Nanobody variants against a bacterial RNase H type-1 domain-containing protein

The target is an RNase H type-1 domain-containing protein from Bacteria.

Target sequence: MRVYSDGAARGNRGPAGAEAVLMNAEGAVVARLGKFLGHQTNNYAEYMGLLIGLQHAKSLGAREVEVFADSELLIRQLGGKYQVKSPTLKPLFQEAQKLLATFGKVKLAHVPRAQNAEADEMSNRAIDERMQPASGRRAPRPPA

Starting nanobody, numbered sequentially along the chain: EVQLVESGGGLVQAGGSLRLSCVASGILSAIDELAWYRQPPGNERDWVATIIVGVPEYADSVKGRFTVSRDNAKNTLYLQMNSLEPEDTATYYCWDDDRRIWGQGTLVTVSS

Co-folded model of the target and the binder:
Amino acid sequence: MRVYSDGAARGNRGPAGAEAVLMNAEGAVVARLGKFLGHQTNNYAEYMGLLIGLQHAKSLGAREVEVFADSELLIRQLGGKYQVKSPTLKPLFQEAQKLLATFGKVKLAHVPRAQNAEADEMSNRAIDERMQPASGRRAPRPPA
Amino acid sequence: EVQLVESGGGLVQAGGSLRLSCVASGILSAIDELAWYRQPPGNERDWVATIIVGVPEYADSVKGRFTVSRDNAKNTLYLQMNSLEPEDTATYYCWDDDRRIWGQGTLVTVSS
């Protein structure tokens, strides 16, 4: 299973979205995932994109995963090259390591933003859809 | 249609523990955002905790005392409440953010 993940935030700690695109070994897309995150940083959103992608790949029964992300920081942290010192990112990093450990084979790769365009579009769509006035008529969301 | 049903509430002494459960009647996605809220008597609903993809977040008032978790196989959200205080007395509600639905609530009373 190939997982292309990304995340976006508008401005510093503005509205954020996460996305993932899952492809099988034949190169066919099997899932397109997007989620609104409320107000978060870019790094938080990129980790959440990875987490939703990995969790869904796990639910589909994937035994091997190849992760492609635009965040060099995320790839280096998960590859053991960088320490995670941020209290905000540390729980996301720990959950990502836990999920990756459940796969029989794991490969991590950084990809340029241009090659990750479908995942980037899904995160922006999730932000736009959540900012629509109709969603404000529902039951309360948790405060940040 | 999915329904959420909370259980595990009751009367407990201060310093005690309770575990709340929220069972969904339908299948939830592994990436759904689930939360606990509480409504103290005569007050509004306050956020307690949220979990998404195994990553929890907590209100400051419950950090270190409460733990939210999820069992995807059982379609169940949990809230482990330790070191309970009288101020934790409330009706506790399960919330599914993706479907925008509430459970019916379970009452927790903490006596001094």

Everything below, structures and binding outcomes alike, was computed; nothing was measured at the bench.

The first variant carried D32E + V53L + R100P. For binding to the target, this combination was predicted to be strongly harmful, and the parent sequence stayed in place. In the parent, Val53 in CDR2 packed against the target's Met48, Leu51, Ile52 and Gln55, while Arg100 in CDR3 hydrogen-bonded to the backbone of the target's Ser135. Asp32 in CDR1 made only slight contact with Lys35. No reliable placement was found for the variant, so its new contacts are unknown. Proline cannot replace arginine's side-chain hydrogen bond, which may have contributed, but the three substitutions were not separated.

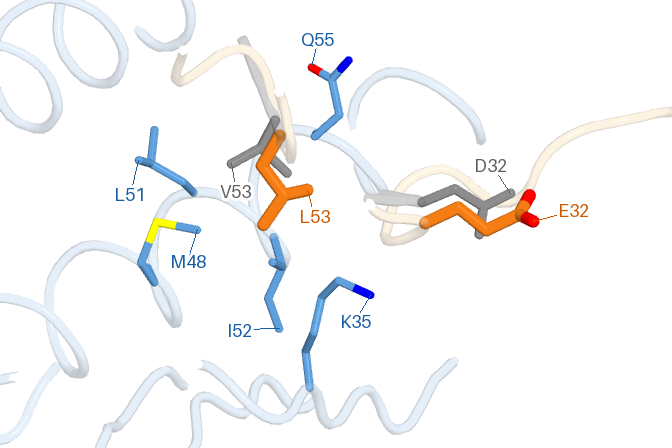
Close-up of V53L and D32E laid onto the earlier design's pose, with the old side chains in gray, the new ones in orange and the target's Lys35, Met48, Leu51, Ile52 and Gln55 in blue. The close-ups each come from a single predicted structure, whose polar contacts are dashed; some don't hold up in repeat predictions, and the text doesn't count them.

The second variant combined G54I + E57W + D97Y, again on the starting sequence. It was expected to weaken binding greatly, so none of the three was kept. Glu57 in CDR2 had hydrogen-bonded to the target's Tyr44, and Asp97 in CDR3 had formed a salt bridge with its Arg130. Gly54 lay near Glu95 with little contact. The model gave no dependable position for the altered binder. Tyrosine carries no negative charge to pair with Arg130, a probable part of the loss, though the shares of the two CDR2 substitutions cannot be told apart from it.

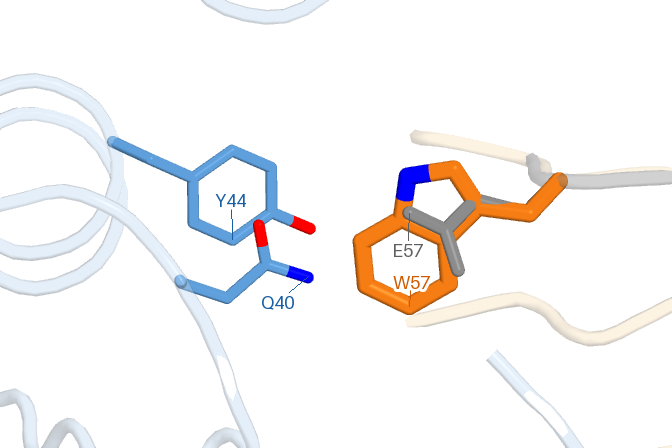
Close-up of E57W laid onto the earlier design's pose, with the target's Gln40 and Tyr44.

Next came G54K + V55L + R100D, with the starting sequence still as parent. Introducing these three gave a large predicted decline in binding, and the parent was retained. Val55 in CDR2 had packed on the target's Leu92 and Glu95. Arg100 had hydrogen-bonded to the Ser135 backbone despite sitting near two like charges, Arg130 and Arg138. R100D reversed the charge at that spot, which might look favorable beside those arginines, yet the combination did not dock with any confidence. The contacts do not show which substitution was responsible.

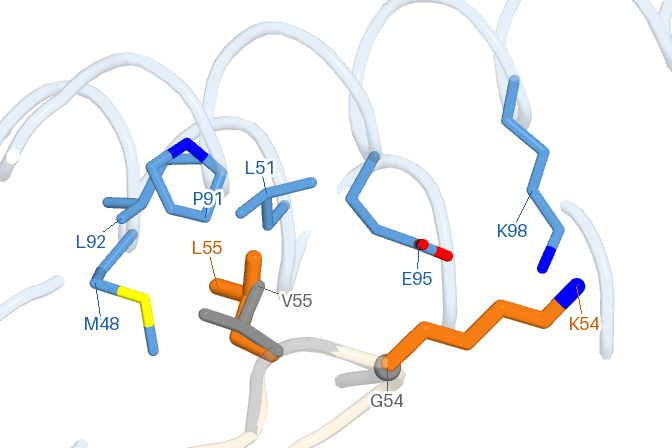
Close-up of V55L and G54K laid onto the earlier design's pose, with the target's Met48, Leu51, Pro91, Leu92, Glu95 and Lys98.

A single substitution followed: D32Y, in CDR1. Binding was evaluated for it, and it was predicted to help, so Tyr32 was carried forward into a new parent sequence. Asp32 had touched Lys35 only lightly. Tyr32 packed on the target's Leu33 and Ile52 and hydrogen-bonded to His56. The binder also shifted: Glu33 gained a salt bridge with Lys35, while Ala30 and Ile31 lost packing on Gln55. The gain plausibly reflects an aromatic side chain that could both pack on nonpolar residues and hydrogen-bond, where the small charged one did little.

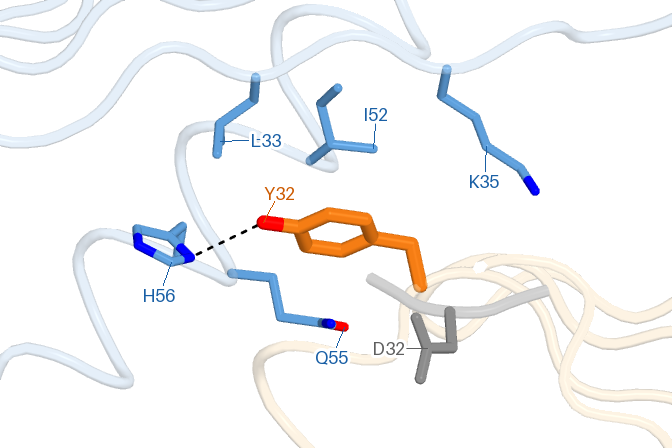
Close-up of D32Y with the target's Leu33, Lys35, Ile52, Gln55 and His56.

On that parent, Y32N + E33Q + E57K was tried. With all three included, the binder was predicted to underperform the parent sequence by a wide margin, and the parent was unchanged. Tyr32 had its packing on Leu33 and Ile52 and its bond to His56; Glu33 had its salt bridge with the target's Lys35. Glu57 no longer had a steady contact after the earlier shift. No trustworthy pose emerged. Asparagine offers less nonpolar surface than tyrosine, and glutamine has no charge for Lys35, so either loss could have mattered.

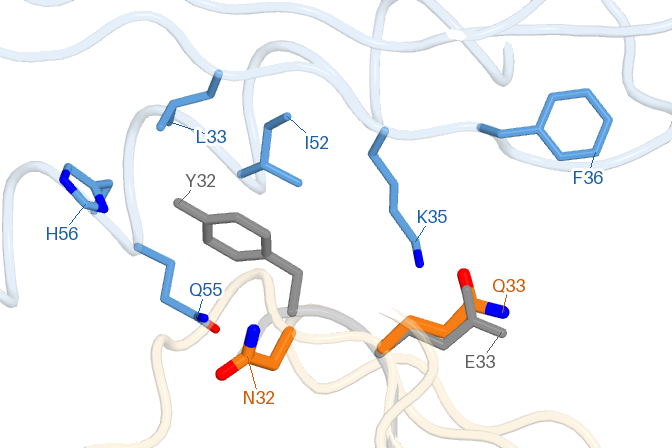
Close-up of Y32N and E33Q laid onto the earlier design's pose, with the target's Leu33, Lys35, Phe36, Ile52, Gln55 and His56.

The next variant was Y32W + I52Q. For binding to the target, the pair was predicted to be severely harmful, and Tyr32 and Ile52 both stayed. Tyr32 was packing on Leu33 and Ile52 of the target and bonding to His56, while the binder's own Ile52, in CDR2, packed on Met48. The variant's placement was too uncertain to read new contacts from it. Glutamine puts a polar side chain against the nonpolar Met48, a likely weakness. Whether tryptophan would have been tolerated alone is not known.

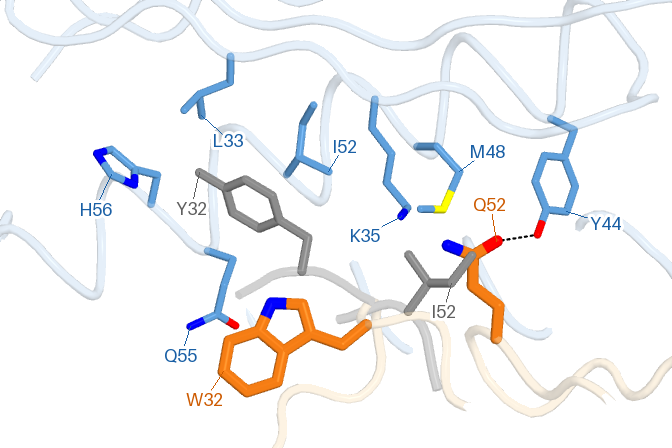
Close-up of Y32W and I52Q with the target's Leu33, Lys35, Tyr44, Met48, Ile52, Gln55 and His56.

Two CDR2 positions were then changed together: V55H + E57Q. The pair was expected to improve binding, and both substitutions entered the parent sequence. Val55 had packed on Leu92 and Glu95; His55 kept those contacts, added Met48 and hydrogen-bonded to Glu95. Gln57, replacing a glutamate without steady contact, packed on Leu37 and hydrogen-bonded to that residue's backbone and to Arg137. The pose moved again, with Glu33 gaining a salt bridge to Arg130 and Tyr32 losing its packing on the target's Ile52. The added polar contacts may explain the gain, but the pair was not split.

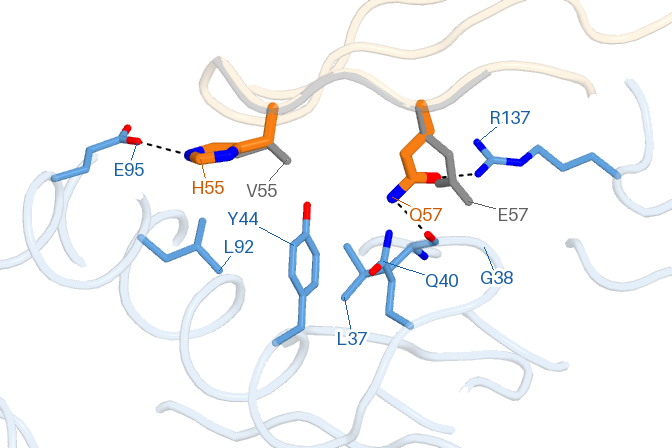
Close-up of V55H and E57Q, with the old binder laid onto the new pose and the target's Leu37, Gly38, Gln40, Tyr44, Leu92, Glu95 and Arg137.

Attention moved to CDR3 with D97S + R100L. Introducing the two gave a large predicted drop in binding, and the parent stayed as it was. By this stage Asp97 bridged to both Lys35 and Arg130 of the target. Arg100 hydrogen-bonded to the backbone of Arg141 and packed on Pro143, although Arg130 remained close as a like charge. The variant had no credible docked position. Serine cannot supply the negative charge that Asp97 gave to two basic residues, and this probably hurt; the part played by R100L is unresolved.

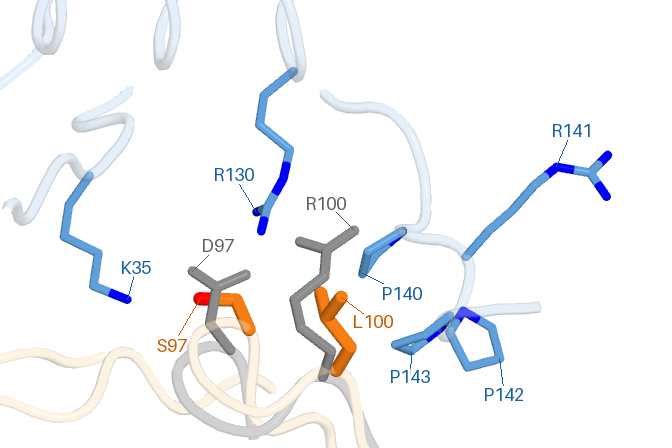
Close-up of R100L and D97S laid onto the earlier design's pose, with the target's Lys35, Arg130, Pro140, Arg141, Pro142 and Pro143.

The following variant held T50I + D98Y. Binding was evaluated for the pair, which was predicted to hurt it badly, so neither was adopted. Thr50 in CDR2 had hydrogen-bonded to the target's Arg137, and Asp98 in CDR3 had formed a salt bridge with Lys35. No stable binding arrangement could be assigned afterward. Isoleucine has no side-chain group for hydrogen bonding and tyrosine has no negative charge, so both original interactions were probably lost. Their relative weight cannot be judged.

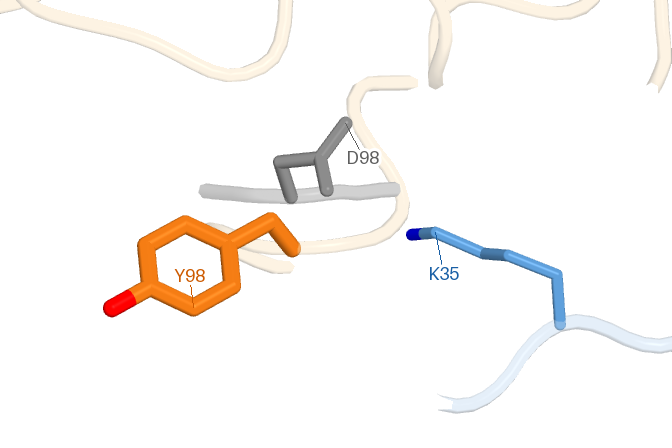
Close-up of D98Y laid onto the earlier design's pose, with the target's Lys35.

S29G + Y32L + H55I came next. With these included, the binder was predicted to outbind the parent sequence, and all three were carried forward. Residue 29 in CDR1 had no steady target contact before or after. Leu32 gave up hydrogen bonds to His56 and Ser59 but packed on Leu33, Lys35, Gln55 and His56. Ile55 gave up the bond to Glu95 yet kept its packing on Met48, Leu92 and Glu95 and added Leu51. Glu33 lost its bridge to Arg130. Broader nonpolar packing may have outweighed the lost polar contacts, though no single substitution can claim the gain.

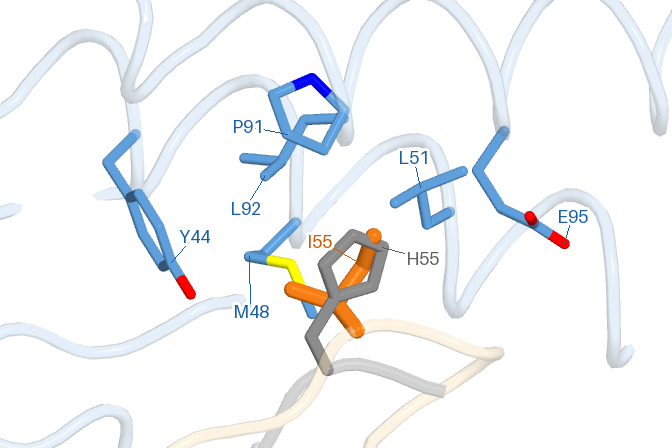
Close-up of H55I with the target's Tyr44, Met48, Leu51, Pro91, Leu92 and Glu95.

The new parent was then given L32N + E33Q + I55V. For binding to the target, this set was predicted to be highly detrimental, and the parent was kept. Asn32 made only slight contact with Lys35, in place of Leu32's broad packing. Gln33 lost the salt bridge with Lys35, and Val55 no longer reached Leu51. The binder shifted, and Gln57 lost its hydrogen bonds to Leu37 and Arg137. Less nonpolar surface and one less charge pair are a reasonable explanation, without singling out any one position.

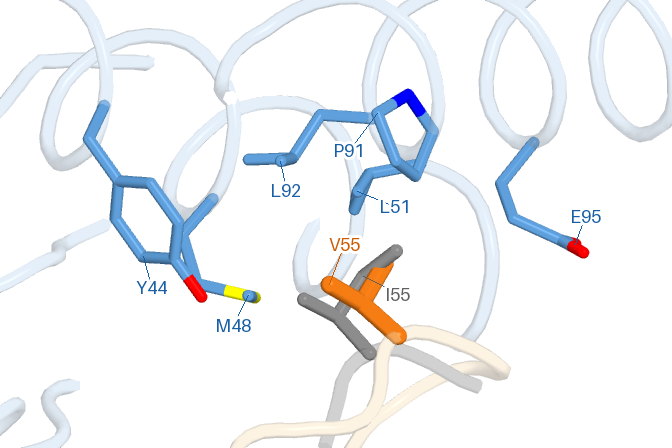
Close-up of I55V with the target's Tyr44, Met48, Leu51, Pro91, Leu92 and Glu95.

Both CDR3 aspartates were replaced in D97I + D98S. The double substitution was expected to weaken binding greatly, and both aspartates remained in the parent. Asp97 had bridged to the target's Lys35 and Arg130, and Asp98 to Lys35. The computed placement of the variant could not be relied on. Neither isoleucine nor serine is negatively charged, so the likeliest reason is that this basic patch lost its partners.

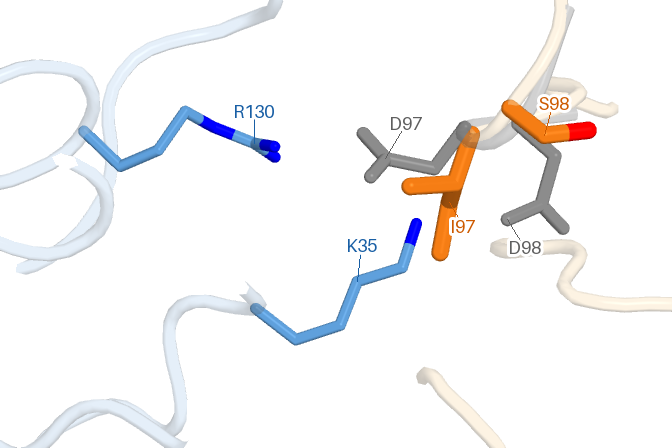
Close-up of D97I and D98S laid onto the earlier design's pose, with the target's Lys35 and Arg130.

Another variant altered nonpolar residues only: I52V + V53I + W95L. Introducing them gave a large predicted decline in binding, with no change to the parent. The binder's Ile52 had packed on Met48, Val53 on Leu51, Ile52 and Gln55 of the target, and Trp95 in CDR3 on Pro140. The variant did not settle into a convincing pose. All three replacements were still nonpolar, so polarity does not explain the result. Size and shape may matter, but the contacts do not identify the cause.

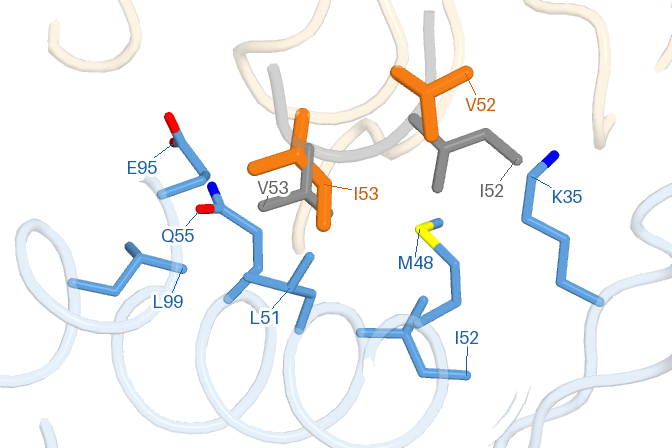
Close-up of V53I and I52V with the target's Lys35, Met48, Leu51, Ile52, Gln55, Glu95 and Leu99.

Next, E33T + D97E + R100K was tested. Binding was evaluated for the combination, which was predicted to hurt it severely, and the parent held. Thr33 kept only a hydrogen bond to Lys35 where Glu33 had a salt bridge. Glu97, though still negative, lost both of Asp97's salt bridges and made slight contact with Lys35. Lys100, still positive, had no steady target contact. The longer side chain of glutamate may have suited the site poorly, suggesting that charge alone was not enough at position 97.

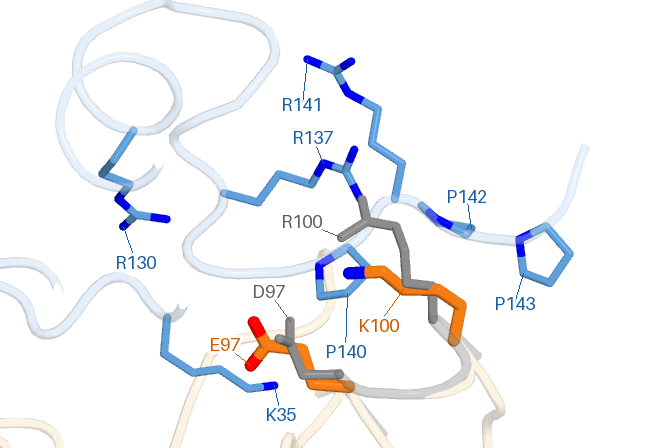
Close-up of R100K and D97E with the target's Lys35, Arg130, Arg137, Pro140, Arg141, Pro142 and Pro143.

R100F was then made alone. With it included, the binder was predicted to underperform the parent sequence, by a plain rather than a large margin, and Arg100 was kept. Phe100 made no steady contact, losing the hydrogen bond to the Arg141 backbone and the packing on Pro143. Nearby Trp102 gained contacts with Arg141 and Pro143, which apparently did not compensate. Phenylalanine cannot form arginine's side-chain hydrogen bond, a likely reason for the decline.

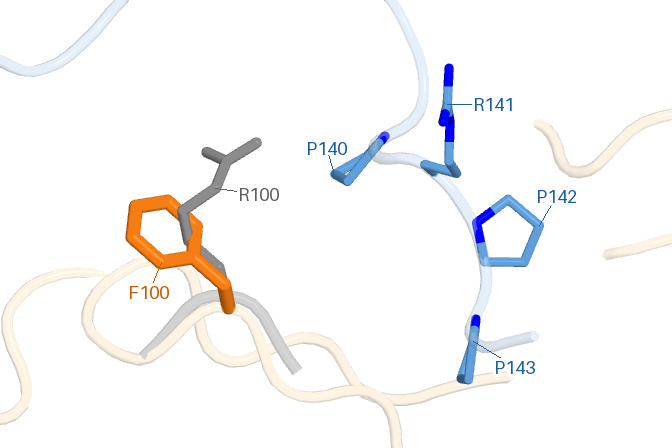
Close-up of R100F with the target's Pro140, Arg141, Pro142 and Pro143.

The best design overall was therefore the one carrying S29G + D32L + V55I + E57Q relative to the start, and it was predicted to bind far better than the starting nanobody.

Final nanobody: EVQLVESGGGLVQAGGSLRLSCVASGILGAILELAWYRQPPGNERDWVATIIVGIPQYADSVKGRFTVSRDNAKNTLYLQMNSLEPEDTATYYCWDDDRRIWGQGTLVTVSS

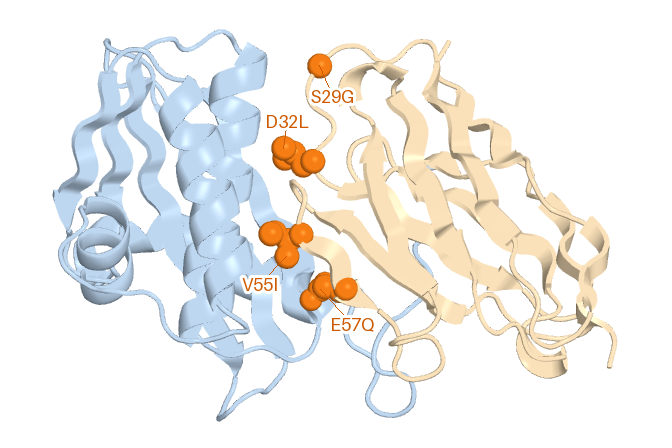
The whole final complex, with the target in pale blue, the binder in pale orange and the side chains that differ from the start as orange spheres.

The predictions favor a binder that sets nonpolar CDR1 and CDR2 side chains against the target's Leu33, Met48, Leu51, Ile52 and Leu92. Position 32 did well with tyrosine and then leucine; aspartate touched little, and asparagine appeared only in losing combinations. Position 55 did well with histidine and then isoleucine, in combinations. Leucine at 55, and a return to valine, appeared in losing ones, so no simple size rule holds there. Ile52 and Val53 are best left alone, since even close nonpolar replacements accompanied large losses, though never tested singly.

The target's Lys35 and Arg130 call for negative charge. Asp97 and Asp98 are the safest choices, and Glu33 is the best supported option at its position. Every replacement of these three came with a large predicted loss, always alongside other changes. At position 57, glutamine suits the Leu37 backbone and Arg137, while tryptophan and lysine did poorly in company. Arg100 deserves to stay despite the like charge of Arg130: its replacement by phenylalanine alone was predicted to weaken binding. Thr50 and Trp95 also merit caution, but their individual contributions remain untested.